# Fitting a nanobody to the side of a helical bundle

The target, a bacterial four-helix bundle protein, presents a helical surface where hydrophobic side chains lie among charged and polar ones. Covering nonpolar surface is generally favorable, but it also strips water from nearby polar groups, which then need new partners. The structures and outcomes described here are computed predictions, plausible but untested by experiment.

Target sequence: MIKSVFDLEVFNLAYSFAMEIFQATRNFPKEERYSLTDQIVRASRSVAANIAEGRGKRIYENEFKKHLIYGMGSLEESKVWLLFAKDCGYLEIQTYQTLSAKSDLLGSKIYKLYENWKTF

Starting nanobody: QVQLAETGGGLVQPGGARTLSCAASESILAFNKMGWYRQAPGKPRELVAEISLSGSTKYGDSLKGRFTISRDNAANTVNLQMNNLAPEDTALYYCNAEFYTPPGPVSYWGQGTQVTVSS

Computed backbone of the complex, before any changes:
């Protein structure tokens, strides 16, 4: 009966978002490698990592919800870096709009999990 | 369970145009890419077009630039505009969606919609 984090829809969505961010940043300028690129890749991966950590602590409601809040925070950080990437000209406007919309979808699913969590 | 539903198939005269639409039971923003494949009688299934979440497109070699894939996030559909249709375009057209997971990509397929080009 052990269920992997890979069975959790919101984790897989966060993973997918981080992979889209990784691919979108491959052609960013080299001068951003340790700056904007590093920050957005770190922040987007952190969403998935926080969901996984919260799941690992899910018997304790406060710990689970705390990590979902951290995940939502990392997601909002990712959205800020997306905005800079757009305004610096590293992302086409349509790509920015689509990734931003995916981040909103992810955020709503994290919030629904936060709101509807039940003690096991 | 993800379900994909194709519409827009049917009988078309040579030189005609047609738009196929694929609706998904969940947000298409969840998928890393979506696309169209086709299978003509006696031939293997082949890529027609795919579009990534970021908007990058790829087309099958045999299409001569006559087909255009697009994503409509508001309508939650992926569409295939087919122009200047010829008898060789007669096939069963399938919608495909792909979702990355760490164990590997997961693929979903529609039931297909028949496009028949006849004189």
């Amino acid at each position: 009966m052990i269920k992997s984090v890979f069975d959790l829809e919101v984790f897989n969505l966060a993973y997918s978002f981080a992979m889209e961010i990784f691919q979108a940043t491959r052609n960013f300028p080299k001068e951003e490698r340790y700056s904007l690129t590093d920050q957005i890749v770190r922040a987007s991966r952190s969403v998935a990592a926080n969901i996984a950590e919260g799941r690992g602590k899910r018997i304790y409601e406060n710990e689970f919800k705390k990590h979902l809040i951290y995940g939502m925070g990392s997601l909002e950080e990712s959205k800020v870096w997306l905005l800079f990437a757009k305004d610096c000209g590293y992302l086409e406007i349509q790509t920015y709009q689509t990734l931003s919309a995916k981040s909103d979808l992810l955020g709503s699913k994290i919030y629904k999990l936060y709101e509807n969590w039940k003690t096991f | 369970q993800v379900q994909l539903a194709e519409t827009g198939g049917g009988l078309v005269q040579p030189g005609g145009a047609r738009t196929l639409s694929c609706a998904a039971s969940e947000s298409i923003l969840a998928f890393n890419k979506m696309g169209w494949y086709r299978q003509a009688p006696g031939k293997p299934r082949e890529l027609v077009a795919e579009i990534s979440l970021s908007g990058s497109t790829k087309y099958g070699d045999s299409l001569k630039g006559r087909f255009t894939i697009s994503r409509d996030n508001a309508a939650n559909t992926v569409n295939l505009q087919m122009n200047n249709l010829a008898p060789e375009d007669t096939a069963l057209y399938y919608c495909n969606a792909e979702f990355y997971t760490p164990p590997g990509p997961v693929s979903y397929w529609g039931q297909g919609t028949q496009v028949t080009v006849s004189s």

Numbering runs sequentially along each chain, without an antibody scheme. Mutations are always in the binder, and each variant is built on and compared with the current lead, initially the starting nanobody.

## The CDR loops across the helices

The variant F31->W, L53->D, T101->F is predicted to impair binding and is set aside. In the lead, binder L53 in CDR2 rests against target E20, T98 and K102, binder T101 in CDR3 meets target N12, and binder F31 in CDR1 grazes target K102. The variant cannot be placed reliably. Aspartate might repel target E20, but its effect is not isolated.

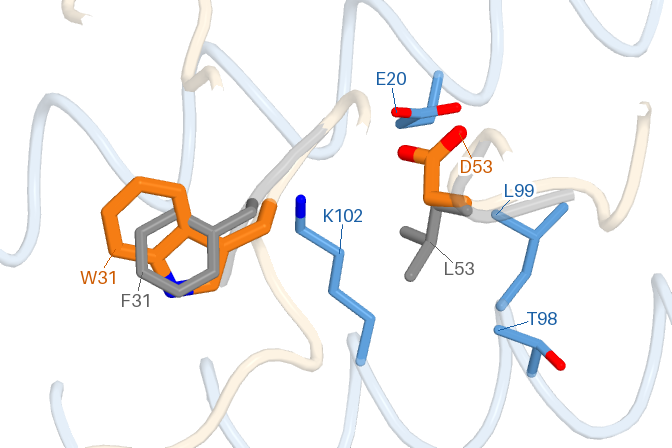
L53->D and F31->W overlaid on the earlier pose, with old side chains gray, new ones orange, and target E20, T98 and K102 blue. These views use one predicted model apiece and draw its polar contacts as dashes; the description keeps to bonds found in a majority of the models.

S54->V in CDR2 is predicted to improve binding greatly, and this variant becomes the current lead. A backbone hydrogen bond to target T95 gives way to valine packing against target T95 and L99. Burying this nonpolar surface probably outweighs losing both that bond and the one from binder framework R71 to target T98.

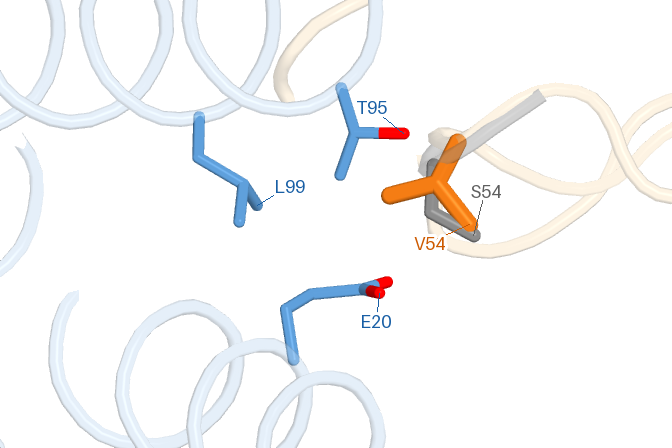
S54->V beside target E20, T95 and L99.

With L53->N, T101->V and P102->L, predicted binding is sharply reduced, so the lead stands. These mutations disturb both the CDR2 leucine and CDR3, where binder T101 meets target N12 and binder P102 lies against target F6 and Y15. No dependable model of the complex emerges to show which change matters.

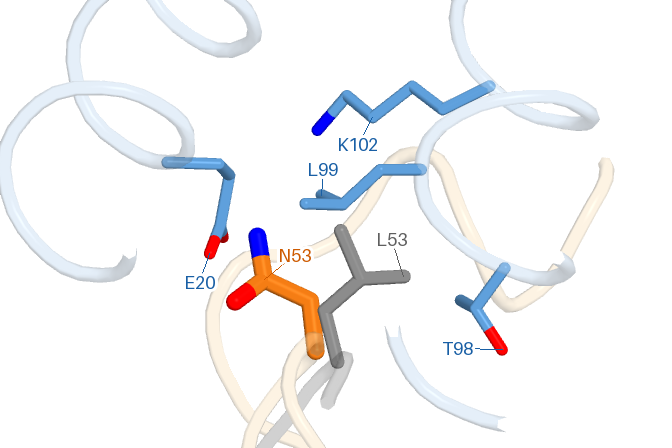
L53->N overlaid on the earlier pose, near target E20, T98 and K102.

Together, A30->I, F99->M and P102->G are predicted to stabilize the complex, and all are carried forward. Binder I30 keeps alanine's backbone hydrogen bond to target K102 and adds hydrophobic contact with target L13. The flexible binder M99 reaches target S16 while retaining target N12 and L13. Binder G102 trades proline's aromatic neighbors for a backbone hydrogen bond to target N12. Elsewhere, binder Y100 gains target M19 and binder S27 loosens from target L105. Any of the mutations could supply the benefit.

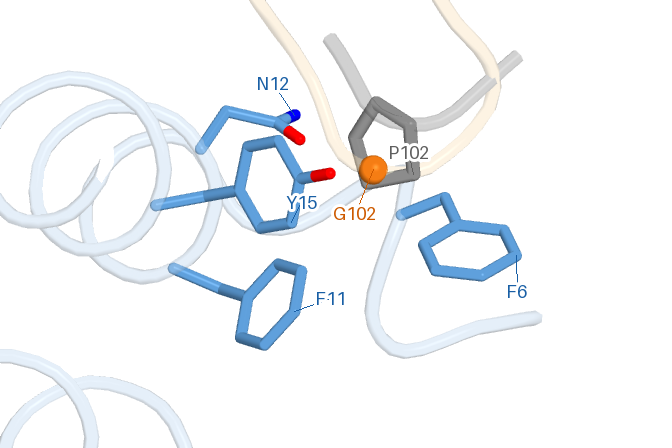
P102->G among target F6, F11, N12 and Y15.

## CDR2 between target E20 and T98

L53->Y is predicted to be very harmful and is dropped. Tyrosine keeps leucine's packing against target E20 and T98, exchanges target K102 for L99, and adds hydrogen bonds involving backbone atoms at target E20 and T98. However, binder V54 loses target L99. The ring may crowd its neighbor, a reminder that extra contacts need not mean a better fit.

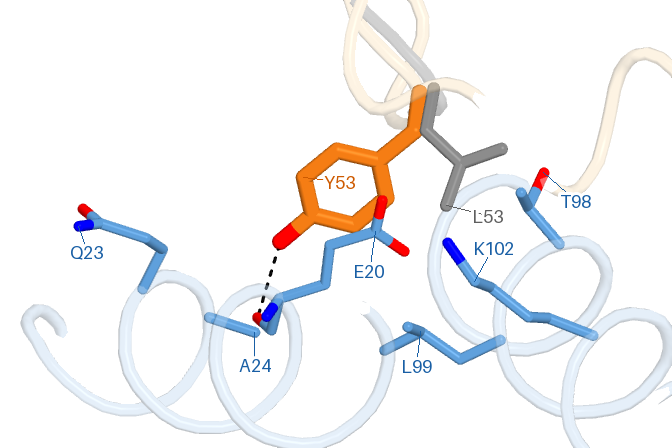
L53->Y with target E20, T98, L99 and K102.

L53->N alone leaves predicted binding essentially unchanged, and the lead keeps leucine. Asparagine gives up target K102 but still lies against target E20 and T98, and its amide hydrogen-bonds to that glutamate. Binder V54 shifts from target T95 toward E20 and A24, while binder framework N73 bonds to target T98. A polar side chain of roughly leucine's size apparently compensates for the lost packing.

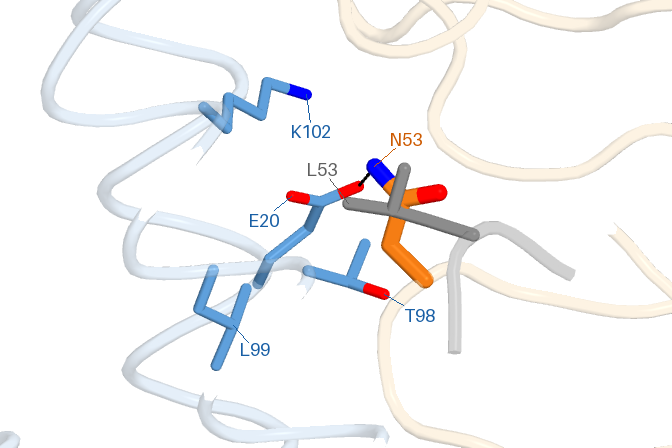
L53->N facing target E20, T98 and K102.

The combination L53->S, V54->T, G102->P is predicted to destabilize the complex severely and is discarded. Serine replaces leucine's packing with a hydrogen bond to target E20 and a backbone bond to target T98, and threonine holds target T95 but not L99. Proline meets target F6, F11 and Y15, yet glycine's bond to target N12 disappears, as does packing by binder T101 and P103. Either loop could be responsible.

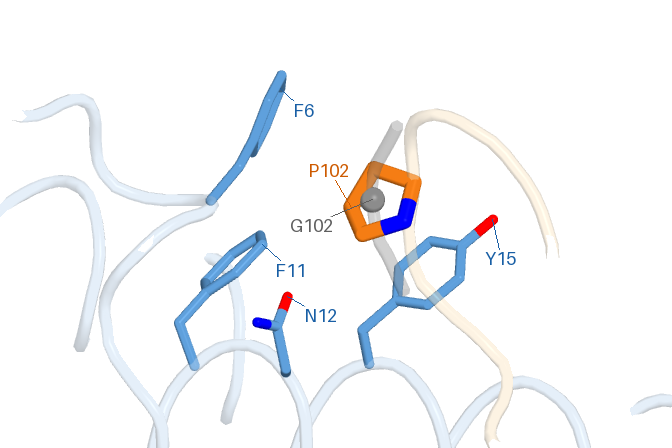
G102->P near target F6, F11, N12 and Y15.

V54->N reduces predicted binding, so valine stays. Where valine nestles against target T95 and L99, asparagine only brushes the threonine. An amide is a poor partner for leucine's hydrocarbon, which supports the inference that this position rewards nonpolar packing.

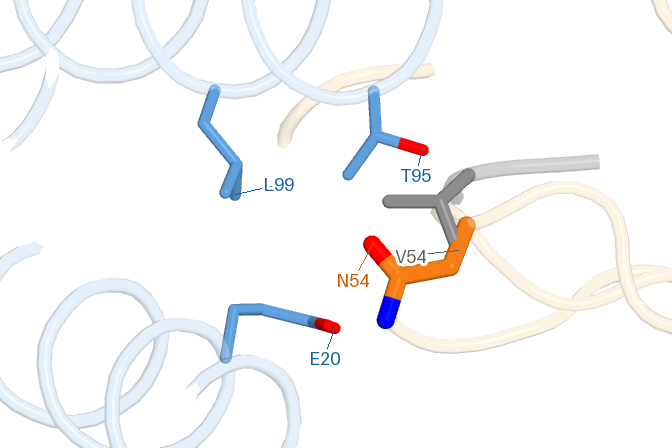
V54->N alongside target E20, T95 and L99.

## CDR1 and CDR2 around target K102

L29->Q, I30->T, F31->S and T101->A are jointly predicted to impair binding greatly, and none is kept. In the current lead, binder L29 and I30 cover target A101 and L13 respectively, and their backbones hydrogen-bond to target K102. Making this stretch polar may remove a hydrophobic anchor, but the variant's placement is uncertain and CDR3 changes too.

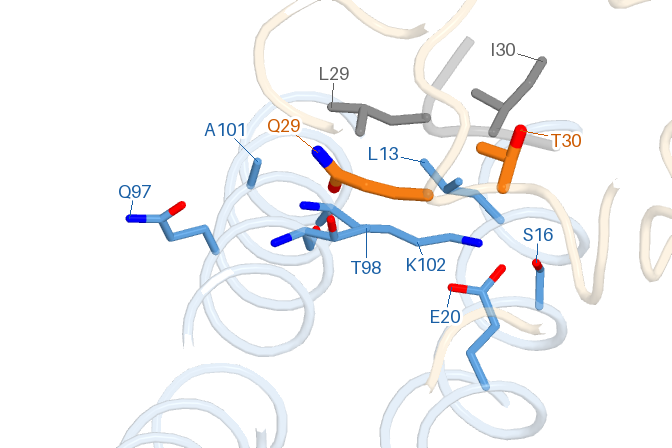
L29->Q and I30->T with target L13, A101 and K102.

For L53->S on its own, predicted binding is much reduced, and the lead is retained. Serine hydrogen-bonds to target E20 but loses all of leucine's packing, while binder G102 loses its bond to target N12. Asparagine bonds to the same glutamate and is tolerated, so serine is probably too small to fill the space.

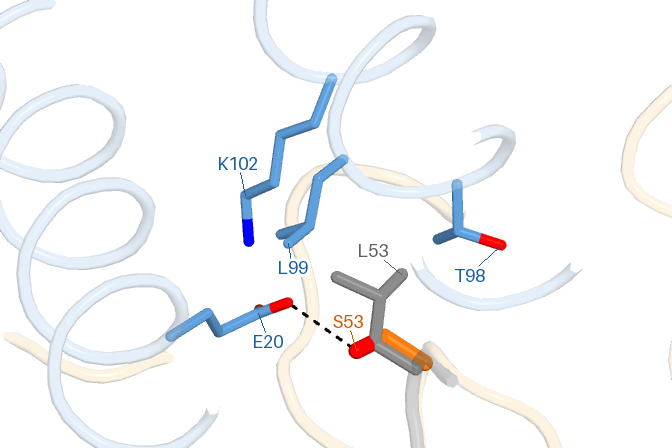
L53->S beside target E20, T98 and K102.

The set E26->D, L29->I, L53->M, G102->R is predicted to be strongly harmful and is not adopted. Aspartate preserves the negative charge of binder E26, which sits near target E9. Isoleucine and methionine reshape side chains that meet target A101 and T98, and arginine adds bulk where glycine bonds to target N12. Without a trustworthy pose, the cause remains open.

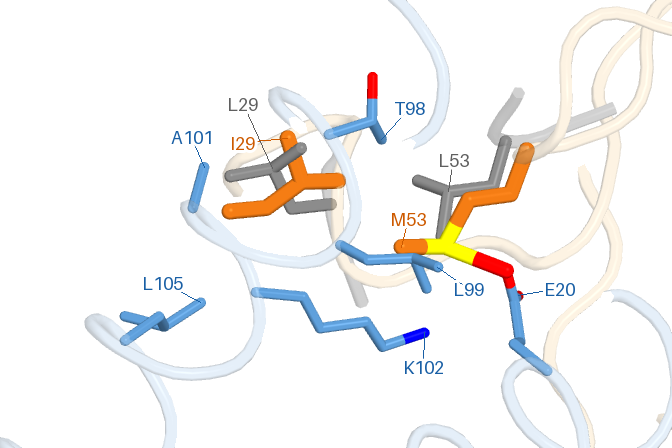
L53->M and L29->I near target E20, T98, A101 and K102.

Combining L29->Q, F31->R, N32->I and T101->S is predicted to destabilize the complex greatly, leaving the lead in place. Binder N32 hydrogen-bonds to target S16 and E20, which an isoleucine side chain cannot do, and glutamine makes the residue over target A101 polar. Both are plausible costs, although the variant has no reliable bound structure to confirm them.

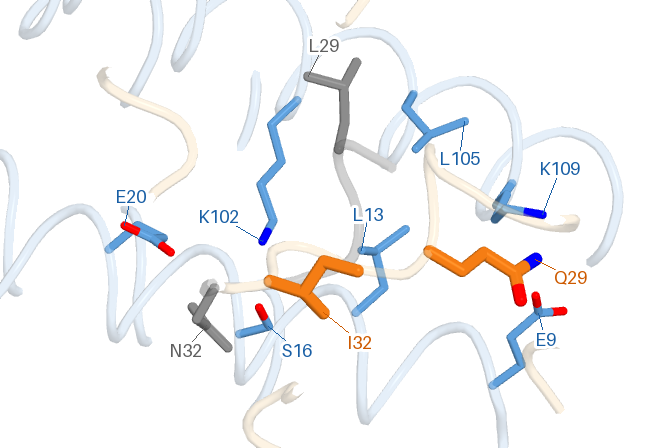
L29->Q and N32->I overlaid on the earlier pose, with target S16, E20 and K102.

With S27->R, L29->Y and L53->V, predicted binding falls steeply, and the variant is dropped. Binder S27 skims target L105, whereas arginine finds no lasting partner. Tyrosine spreads over target A101, K102 and L105 but lacks leucine's backbone bond to that lysine. The shorter binder V53 loses target K102, and binder V54 loses target L99. A poorer fit around the lysine may contribute.

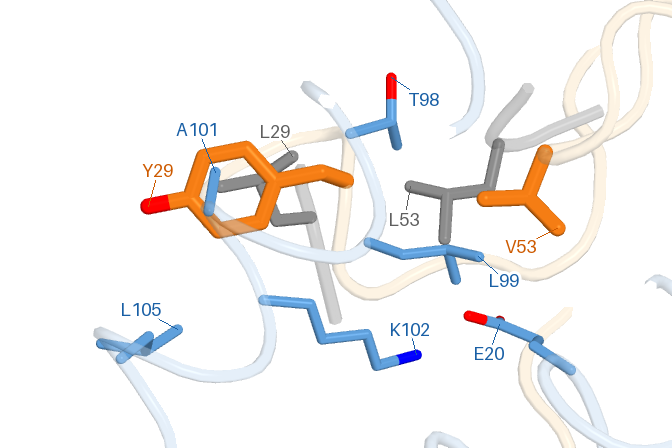
L29->Y and L53->V among target T98, A101, K102 and L105.

## CDR3 at target N12 and the neighboring loops

The variant E26->H, L53->R, M99->N is predicted to impair binding severely and is set aside. Histidine removes a like charge near target E9, but arginine must fit leucine's place beside target K102, and asparagine replaces a methionine spanning target N12, L13 and S16. The modelled pose is too uncertain to separate these effects.

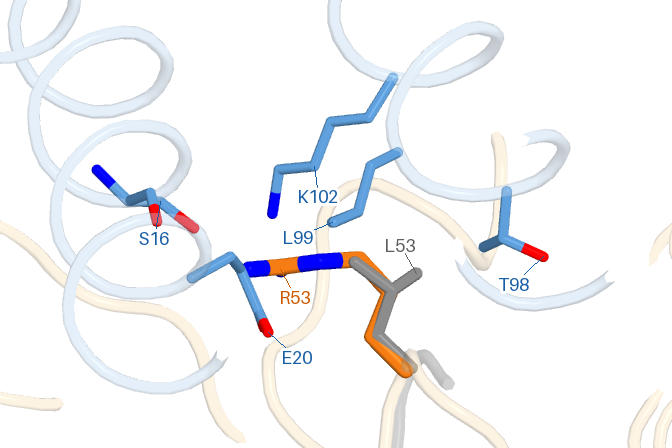
L53->R overlaid on the earlier pose, near target E20, T98 and K102.

E26->H, F31->W and T101->Q together are predicted to be very harmful, so the lead stands. Histidine relieves the like-charge pairing with target E9, tryptophan stays as peripheral as phenylalanine, and glutamine lies against target N12 as threonine does. The contacts do not explain the loss.

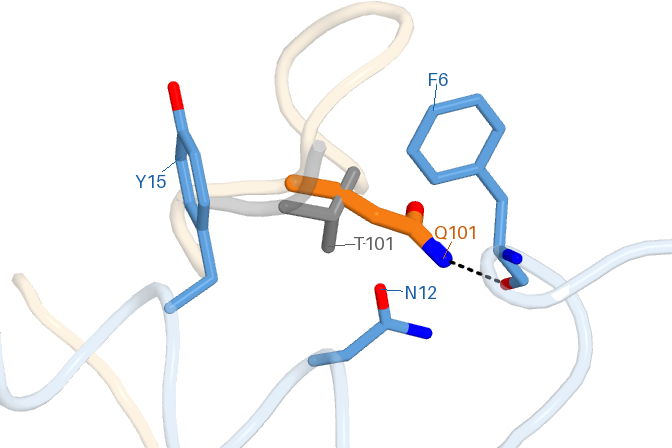
T101->Q with target F6, N12 and Y15.

T101->S is predicted to be harmless but offers no clear gain, and threonine stays. Packing against target N12 becomes a hydrogen bond, while binder Y100 gains contact with target S16 and E20. These interactions seem to offset the missing methyl group.

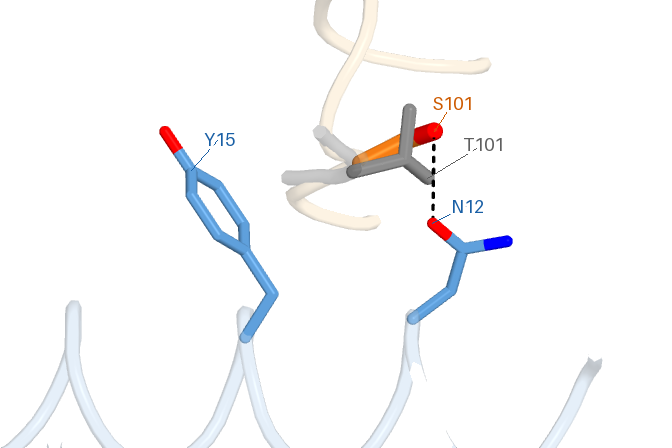
T101->S beside target N12 and Y15.

## The loops around target S16 and E20

N32->I in CDR1 is predicted to destabilize the complex and is not kept. Asparagine's hydrogen bonds to target S16 and E20 are replaced by glancing contact, and binder M99 loses target N12. The likely cost is leaving a hydroxyl and a carboxylate without their polar partner.

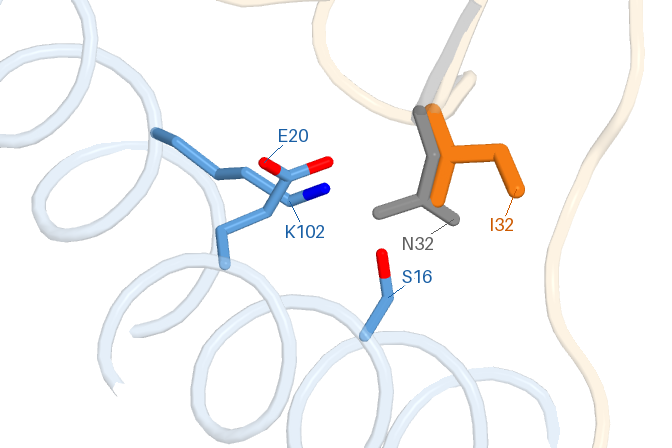
N32->I facing target S16, E20 and K102.

With I30->V, N32->S and L53->F, predicted binding is greatly reduced, and the lead is retained. Valine still covers target L13 but loses the backbone bond to target K102, and serine makes none of asparagine's hydrogen bonds. Phenylalanine adds target L99 to leucine's contacts while binder V54 loses it. This echoes tyrosine, although the ring's effect is not isolated here.

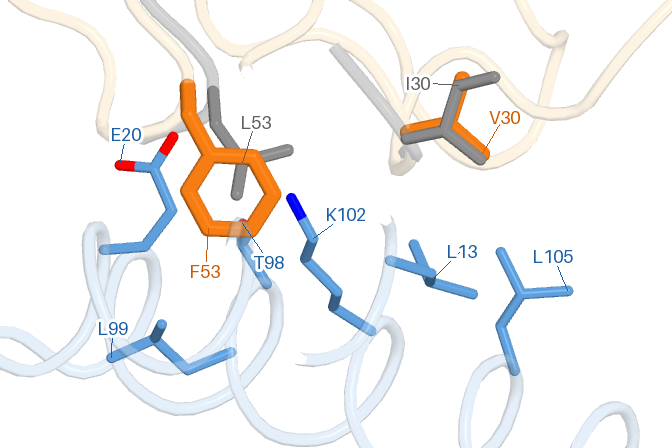
L53->F and I30->V near target L13, E20, L99 and K102.

The combination L53->N, G55->S, P103->S, V106->R is predicted to improve binding and becomes the current lead. Binder N53 again trades target K102 for a hydrogen bond to target E20, keeping its other packing. Binder S55, like glycine, has no steady partner, binder S103 loosens proline's contact with target F6, and binder R106 newly grazes target F6 and N12. Meanwhile binder N32 gains a bond to the backbone of target S16, binder V54 reaches target E20, and binder N73 bonds to target T98. Since L53->N alone is neutral, the other mutations presumably contribute, perhaps through loop shape.

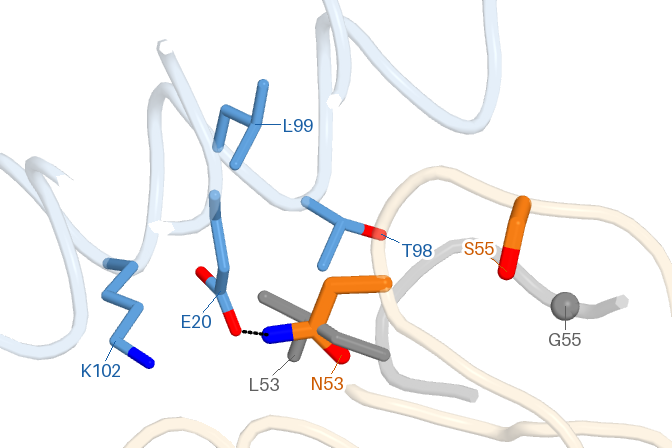
L53->N and G55->S with target E20, T98 and K102.

## The whole interface

The best design carries A30->I, L53->N, S54->V, G55->S, F99->M, P102->G, P103->S and V106->R, and its predicted binding is greatly improved over the start, with a confidently modelled interface.

Final sequence: QVQLAETGGGLVQPGGARTLSCAASESILIFNKMGWYRQAPGKPRELVAEISNVSSTKYGDSLKGRFTISRDNAANTVNLQMNNLAPEDTALYYCNAEMYTGSGPRSYWGQGTQVTVSS

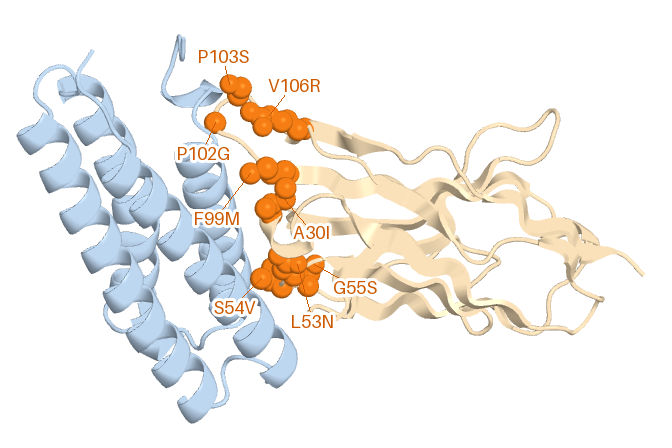
The final complex, with the target pale blue, the binder pale orange and the mutated side chains as orange spheres.

The predictions favor a polar center with hydrophobic packing around it. At the center, asparagine at binder position 32 satisfies target S16 and E20. Binder position 53 suits a medium-sized residue, leucine or asparagine, that packs against target E20 and T98. Valine at binder position 54, against target T95, gives the clearest gain from a single mutation.

With less direct evidence, the predictions also favor aliphatic binder residues 29 and 30 over target A101, K102 and L13. Along target N12, they favor binder M99, a small hydroxyl-bearing residue at binder position 101, and binder G102 with its backbone hydrogen bond.

In the binder, they argue against an aromatic ring or a residue as small as serine at 53, an amide at 54, and a hydrocarbon side chain at 32.